Recognition of a Sinorhizobium DUF982 protein by an antibody Fv

An arginine on a helix of the target, a DUF982 domain-containing protein from Sinorhizobium, reached between the two chains of an antibody Fv and met acidic side chains from both. All structures and binding effects described here were inferred by computation, and none was observed in an experiment.

Target sequence: MKEIPWRIALSVRLQNGIERRFCGPYDALDFLEHEWPNHGRRYYQAVRDCRAALSRLQTAEVARLSFIDACIEASMPFAETRGSHTPALRKGTSARRRY

Starting Fv: VH: EVKLEESGGGLVQPGGSMKLSCAASGFTFSNVEMDWVRQSPEKGLEWVAEIKTKFQNYAIHYAESVKGRFTVSRDDSKSSVYLQMNSLRAEDTGIYYCSGGSGDYWGQGTLVTVSA VL: QVVLTQSPGIMSASPGEKVTITCSASSSLRYMYWFQQKPGTSPKLWIYSTSILESGVPARFRGSGSGTSYSLTISRMEAEDAATYYCQQDYSDPVTFGGGTKLEIK

Here is the predicted structure of the unmutated complex.
Amino acid sequence: MKEIPWRIALSVRLQNGIERRFCGPYDALDFLEHEWPNHGRRYYQAVRDCRAALSRLQTAEVARLSFIDACIEASMPFAETRGSHTPALRKGTSARRRY
Amino acid sequence: EVKLEESGGGLVQPGGSMKLSCAASGFTFSNVEMDWVRQSPEKGLEWVAEIKTKFQNYAIHYAESVKGRFTVSRDDSKSSVYLQMNSLRAEDTGIYYCSGGSGDYWGQGTLVTVSA
Amino acid sequence: QVVLTQSPGIMSASPGEKVTITCSASSSLRYMYWFQQKPGTSPKLWIYSTSILESGVPARFRGSGSGTSYSLTISRMEAEDAATYYCQQDYSDPVTFGGGTKLEIK
């Protein structure tokens, strides 16, 4: 199974305080399946969308959004870019959902 | 391999009480958020309650229609989730399902009939 | 809470007919789930993320839609497809289901 890199990777602060970079749905799915702390609705959504993206049934961007939602569900903060101004609104992103 | 088995349903009079149980196997129960969903001919499928995992301090949410009358609980050591139903009404009649995995896992359901 | 309105409530189709079931949401959603239920059995997740078929679901099924309008389509009705179909959303709390569409074979 081959990684499908996201255009904008994610840096996530894990439950143990370690920052981990996720580059695509293969990377995310491996972590979700083996190390995720809580299996709620957003967890299952992320697993399903990452698997679908790796099977070319779903876009990598939808999997990325679902993974972000799983991070929020698990109270794991994230950043979308290196040195981004995270407190300020991101242009061209979903303004209705603040992460 | 995944199994959810509800029990405890039956006939009860309005104003009565009943406790439902759901025994789980085939997955790591303690990591999975669990729900109760009921079904009646009049309303179809209706979400009733959720109970989250230890990670989320076992947080609980109820549908407005059952709030104050129903209590959900779980026992991770027994891989079981429970629904205590009090002050039962005719509109509570239906098949009660234990569900998990955001719709991946469902039990067979147990029938609750609230009738004079 | 988000109200999901399914249409039609009941329909019949002959083998080989195209079937379309709709689900209208009272507010905009990002995706939709569909469940299939046969008499005497529990619901089964059938379609997730609007358009992705659950494992084991026949390829004649298709999900589509966005915003407030979603649909489930069967390209060619088979006898085994006779069931009740429910749309479901969990984008906005609380989780809500549509009223169901009972699909019968002629």

Residues are numbered sequentially along each chain, without an antibody numbering scheme. Binder residues are marked heavy or light. The arginine was target R41, flanked by the loop from P37 to G40 and by a helical face bearing R42, Y44, Q45, R48 and D49. Each trial made one substitution in the best design so far, initially the starting Fv, and was judged against it.

The first trial made light Y91W in CDR-L3, where the tyrosine had no stable contact with the target. Predicted binding was greatly reduced. The new residue's backbone hydrogen-bonded to target R42, but heavy E33 and Q56 lost their hydrogen bonds to target N38. The larger ring may have disturbed the seating of the heavy chain.

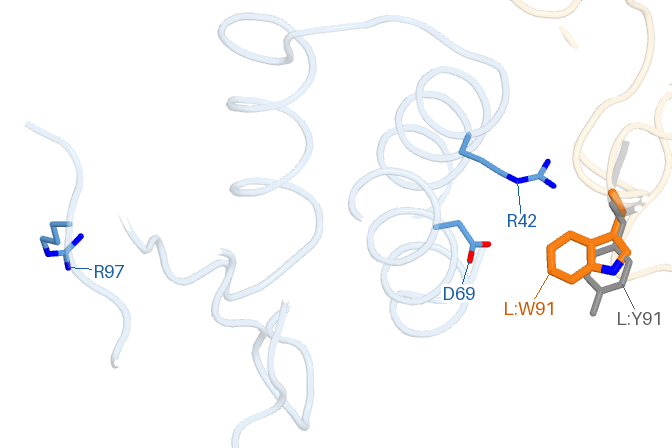
Light Y91W is shown with the old side chain in gray, the new one in orange, and target R42, D69 and R97 in blue. Dashes in these pictures mark polar contacts in a single prediction; the discussion ignores those that don't recur across predictions.

Heavy D104W replaced a CDR-H3 aspartate that formed a salt bridge with target R48. It was predicted to destabilize the complex severely. No reliable binding arrangement emerged, plausibly because a bulky neutral ring could not stand in for the carboxylate.

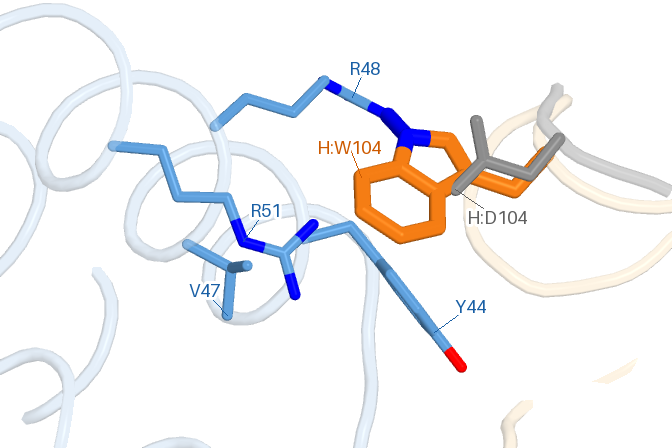
Heavy D104W is shown with target Y44, V47, R48 and R51.

In CDR-H1, heavy D35T altered a salt-bridge partner of target R41. The substitution was predicted to be strongly deleterious, and the Fv could no longer be placed with confidence. Short, uncharged threonine probably left the arginine poorly compensated between the chains.

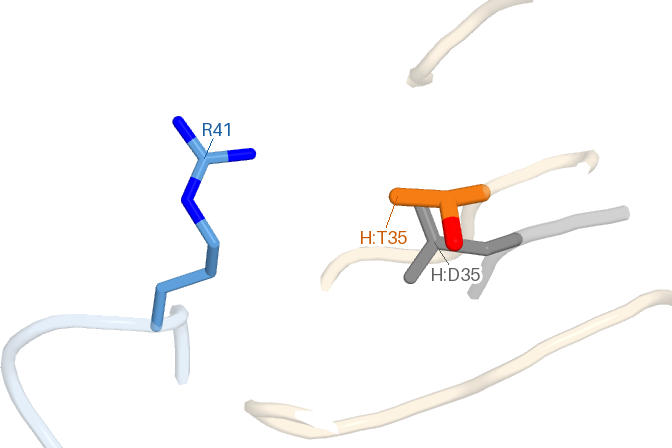
Heavy D35T is shown with target R41.

Heavy G101L added a side chain to a CDR-H3 glycine whose backbone hydrogen-bonded to target R48. Predicted binding fell sharply. The Fv shifted, the leucine found no lasting contact, and heavy E33 and T53 lost their hydrogen bonds to the target loop. Leucine may have lacked room or disfavored the backbone shape that glycine allowed.

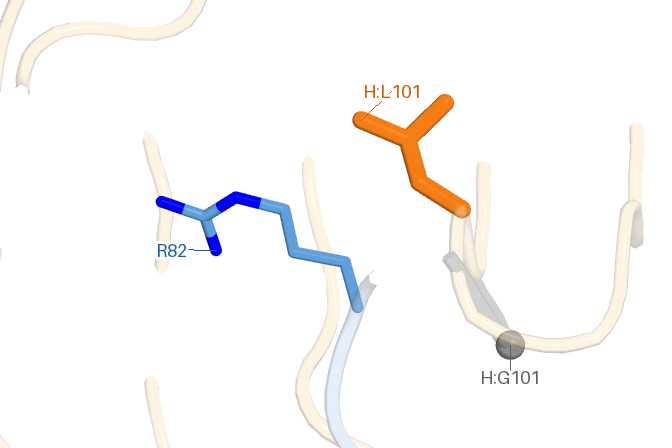
Heavy G101L is shown with target R82, with the old binder superimposed on the new pose.

Heavy V32I enlarged a CDR-H1 valine that only grazed target H39 and Y44. Predicted binding was reduced. Isoleucine brushed the same residues just as lightly, so the contacts did not explain the loss.

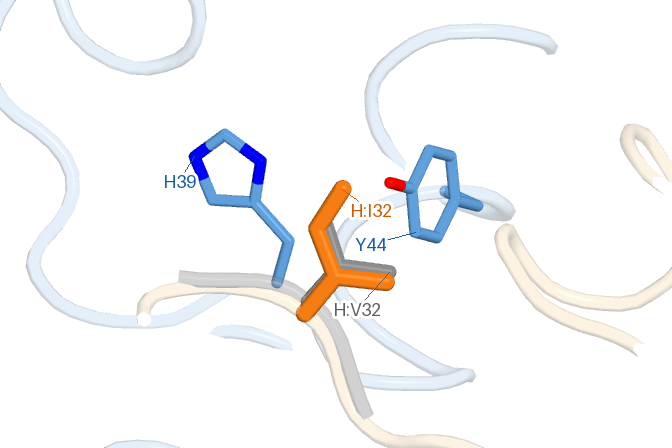
Heavy V32I is shown with target H39 and Y44.

Next door, heavy E33F replaced a glutamate that hydrogen-bonded to target N38, paired backbone to backbone with H39 and lay against G40, close to the like-charged E73. The change was predicted to be highly destabilizing. Phenylalanine rested against target G40 and R41 but made neither hydrogen bond. Those polar contacts apparently mattered more than any relief of charge repulsion.

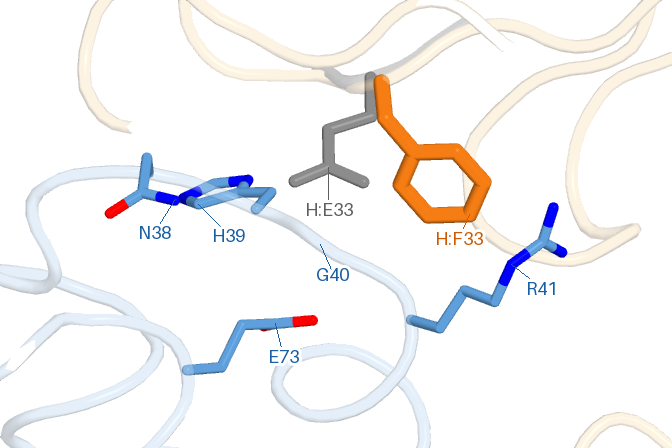
Heavy E33F is shown with target N38, H39, G40, R41 and E73.

Heavy S102A removed the hydroxyl from a CDR-H3 serine that nestled against target R41 and Y44 and hydrogen-bonded through its backbone to R48. Predicted binding was improved, and the substitution was carried forward. Alanine kept all of these contacts, perhaps while sparing the cost of stripping water from a hydroxyl that had no partner on the target.

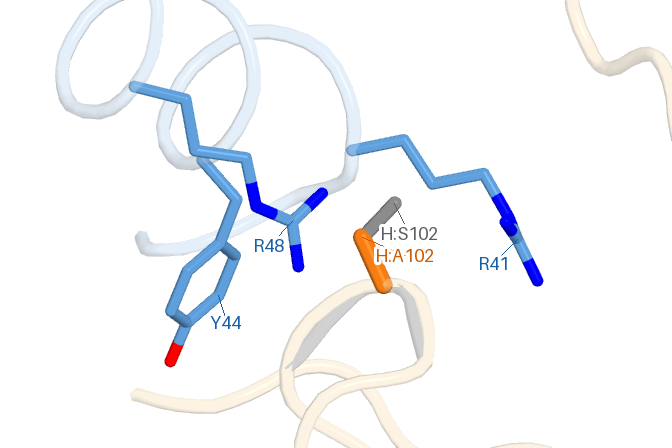
Heavy S102A is shown with target R41, Y44 and R48.

On this background, heavy D104F exchanged the aspartate paired with target R48 for phenylalanine. Predicted binding was greatly reduced, and the geometry of the complex became uncertain. As with tryptophan, lost charge was a likely cause, although aromatic bulk may have contributed.

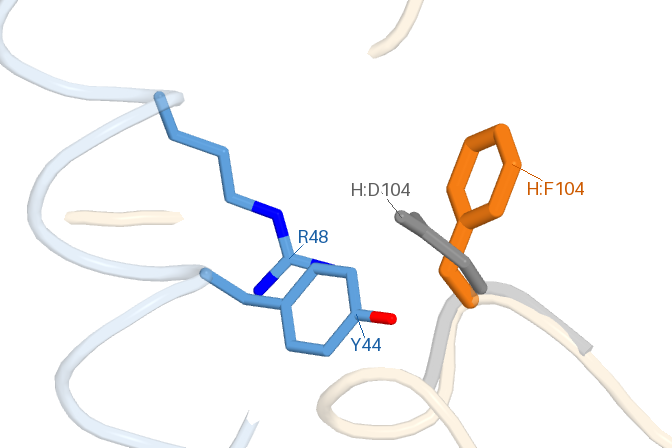
Heavy D104F is shown with target Y44 and R48, with the variant superimposed on the earlier design's pose.

Heavy G101D put an acid at the glycine whose backbone engaged target R48. It was predicted to be severely deleterious. No dependable placement of the Fv was found, suggesting that a nearby arginine was not enough to make this position suit a carboxylate.

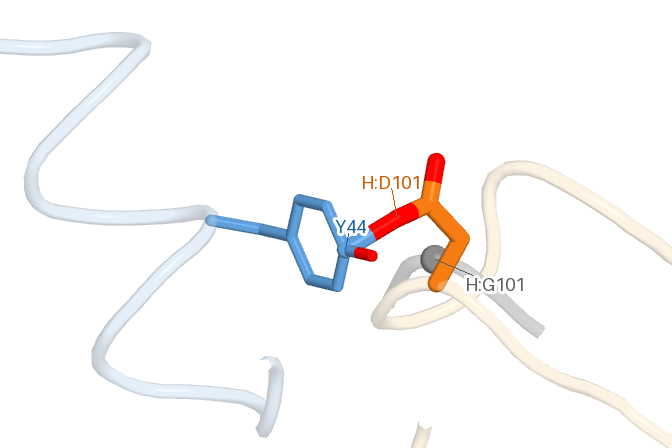
Heavy G101D is shown with target Y44.

In CDR-H2, heavy Q56K replaced a glutamine that lay against target N38 and hydrogen-bonded both to it and to the backbone of E73. The substitution was predicted to stabilize the complex and joined heavy S102A in the best design so far. Lysine kept only the bond to the target E73 backbone. Its positive charge may have suited the neighborhood of that acid, although no salt bridge appeared.

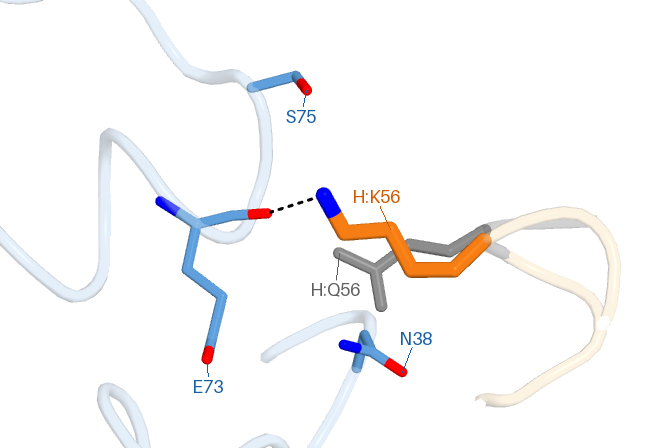
Heavy Q56K is shown with target N38, E73 and S75.

Heavy D104E lengthened the acidic partner of target R48 by a methylene group. Predicted binding was essentially unchanged, and aspartate was retained. Glutamate preserved the salt bridge, which, beside the aromatic variants, suggested that charge mattered more than exact reach.

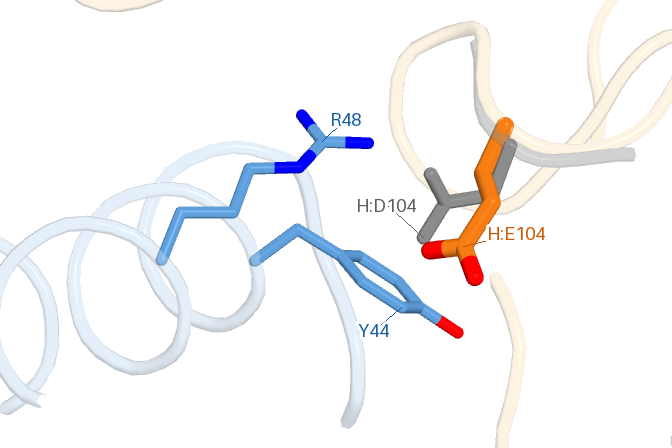
Heavy D104E is shown with target Y44 and R48.

Heavy G101K introduced a long, basic side chain where glycine had met target R48 through its backbone. Predicted binding was reduced. Lysine kept that hydrogen bond and leaned on target Y44, while light S49 lost its bond to target Q58. Flexibility may have made lysine less disruptive than leucine or aspartate, but the position seemed best suited to having no side chain.

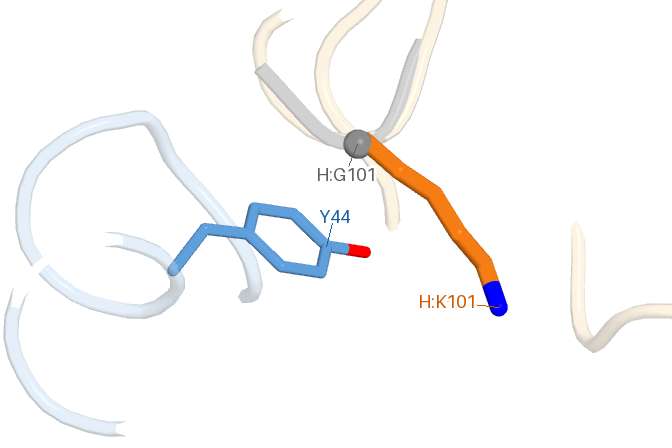
Heavy G101K is shown with target Y44.

Heavy K56Y replaced the lysine that hydrogen-bonded to the backbone of target E73. A large reduction in binding was predicted. Tyrosine kept that bond and added contact with target N38, so the contacts alone gave no explanation. The result was consistent with a preference for positive charge here, possibly compounded by a poor fit of the rigid ring.

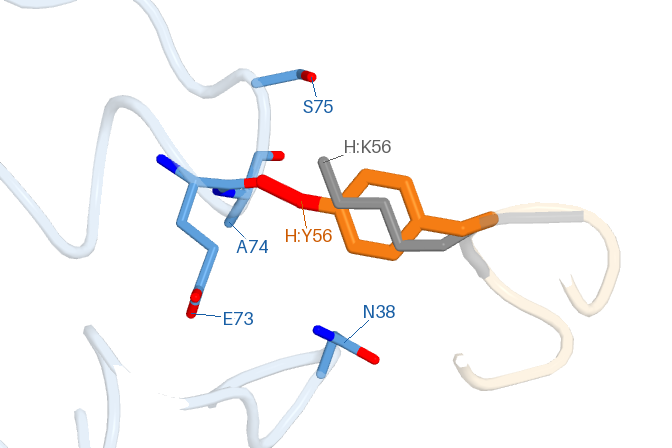
Heavy K56Y is shown with target N38, E73, A74 and S75.

Heavy F55Y added a hydroxyl to the CDR-H2 ring that covered target Q15, P37, N38 and A74. The substitution was predicted to be roughly neutral and was not kept. Tyrosine gained a hydrogen bond to the target A74 backbone but lost contact with Q15, changes that may have offset each other.

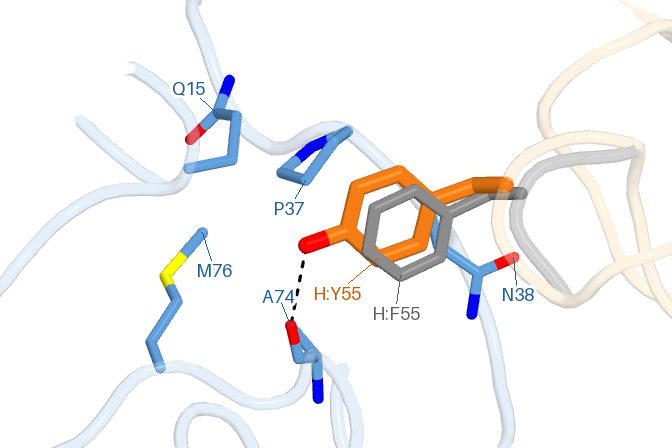
Heavy F55Y is shown with target Q15, P37, N38, A74 and M76.

Heavy A102Y placed a ring at the alanine that touched target R41 and Y44 and bonded through its backbone to R48. This was predicted to destabilize the complex greatly. Tyrosine kept those contacts and also reached target G40, but light R30 lost its salt bridge with target D69. Extra bulk at the center may have displaced another part of the interface.

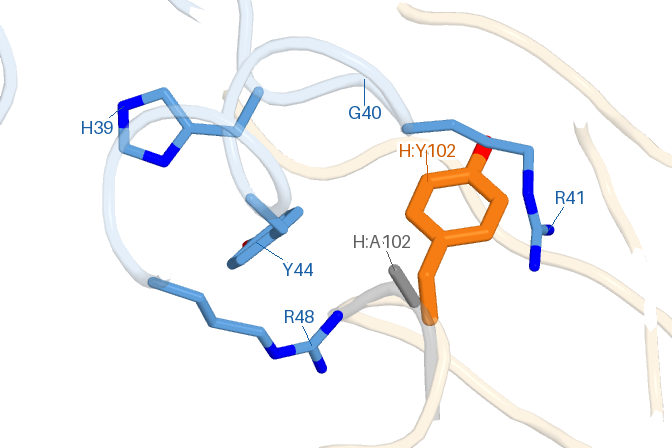
Heavy A102Y is shown with target H39, G40, R41, Y44 and R48.

In CDR-L1, light Y31E replaced a tyrosine that lay against target Q45 and hydrogen-bonded to it and to R42. Predicted binding dropped steeply. Glutamate still bonded to target Q45, but its carboxylate sat near target D49, making charge repulsion a likely cause.

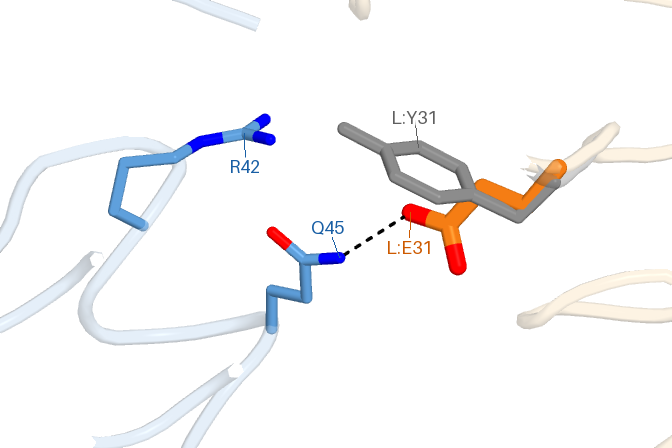
Light Y31E is shown with target R42 and Q45.

Light Y31N exchanged the same tyrosine, the partner of target R42 and Q45, for a small amide. Predicted binding was about the same, and tyrosine stayed. Asparagine made only glancing contact with target Q45. The ring's contacts therefore seemed dispensable, which pointed again to charge as the trouble with glutamate.

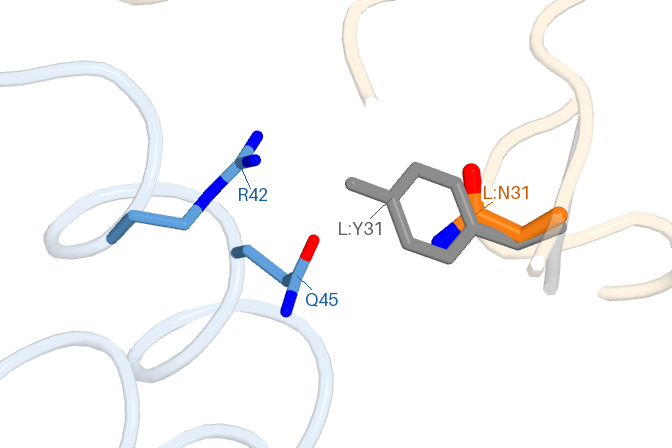
Light Y31N is shown with target R42 and Q45.

Heavy N31L changed a CDR-H1 asparagine that rested on target H39 and shared a backbone hydrogen bond with it. The substitution was predicted to be about neutral and was not adopted. Leucine kept both interactions, although light Y31 lost its hydrogen bond to target Q45. Recognition at this position probably depended mostly on the main chain.

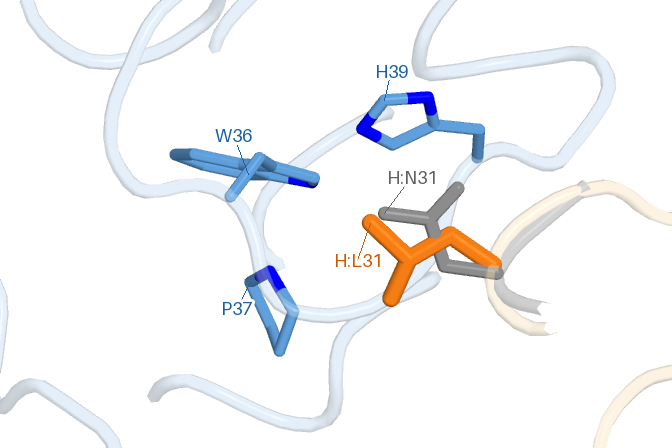
Heavy N31L is shown with target W36, P37 and H39.

The best design overall carried heavy Q56K/S102A. Its predicted binding was greatly improved over that of the starting Fv, and its interface was modelled with confidence.

Final Fv: VH: EVKLEESGGGLVQPGGSMKLSCAASGFTFSNVEMDWVRQSPEKGLEWVAEIKTKFKNYAIHYAESVKGRFTVSRDDSKSSVYLQMNSLRAEDTGIYYCSGGAGDYWGQGTLVTVSA VL: QVVLTQSPGIMSASPGEKVTITCSASSSLRYMYWFQQKPGTSPKLWIYSTSILESGVPARFRGSGSGTSYSLTISRMEAEDAATYYCQQDYSDPVTFGGGTKLEIK

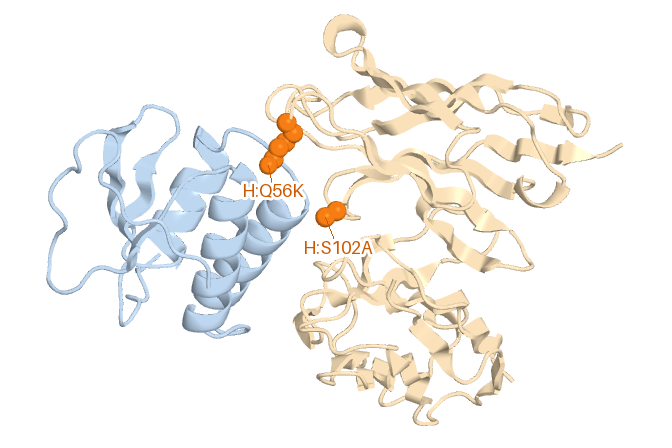
The whole final complex is shown with the target in pale blue, the binder in pale orange, and the side chains of heavy Q56K/S102A as orange spheres.

Against this target, the predictions favored acids facing the helical arginines: heavy D35 for target R41, and aspartate or glutamate at heavy 104 for target R48. Light D90 also paired with target R41 and R42 in the final model, though it was never varied. In CDR-H3 they favored small residues, glycine at heavy 101 and alanine at heavy 102. Around target N38 and E73, they favored the hydrogen-bonding heavy E33, phenylalanine or tyrosine at heavy 55, and lysine at heavy 56. There was more latitude at heavy 31, which accepted leucine, and at light 31, which accepted asparagine.

The predictions disfavored replacing heavy E33, D35 or D104 with neutral residues, placing an acid at light 31 near target D49, and adding bulk at heavy 32, 101 or 102. Tyrosine at heavy 56 and tryptophan at light 91 were likewise to be avoided, since each made a new contact with the target and still greatly reduced predicted binding.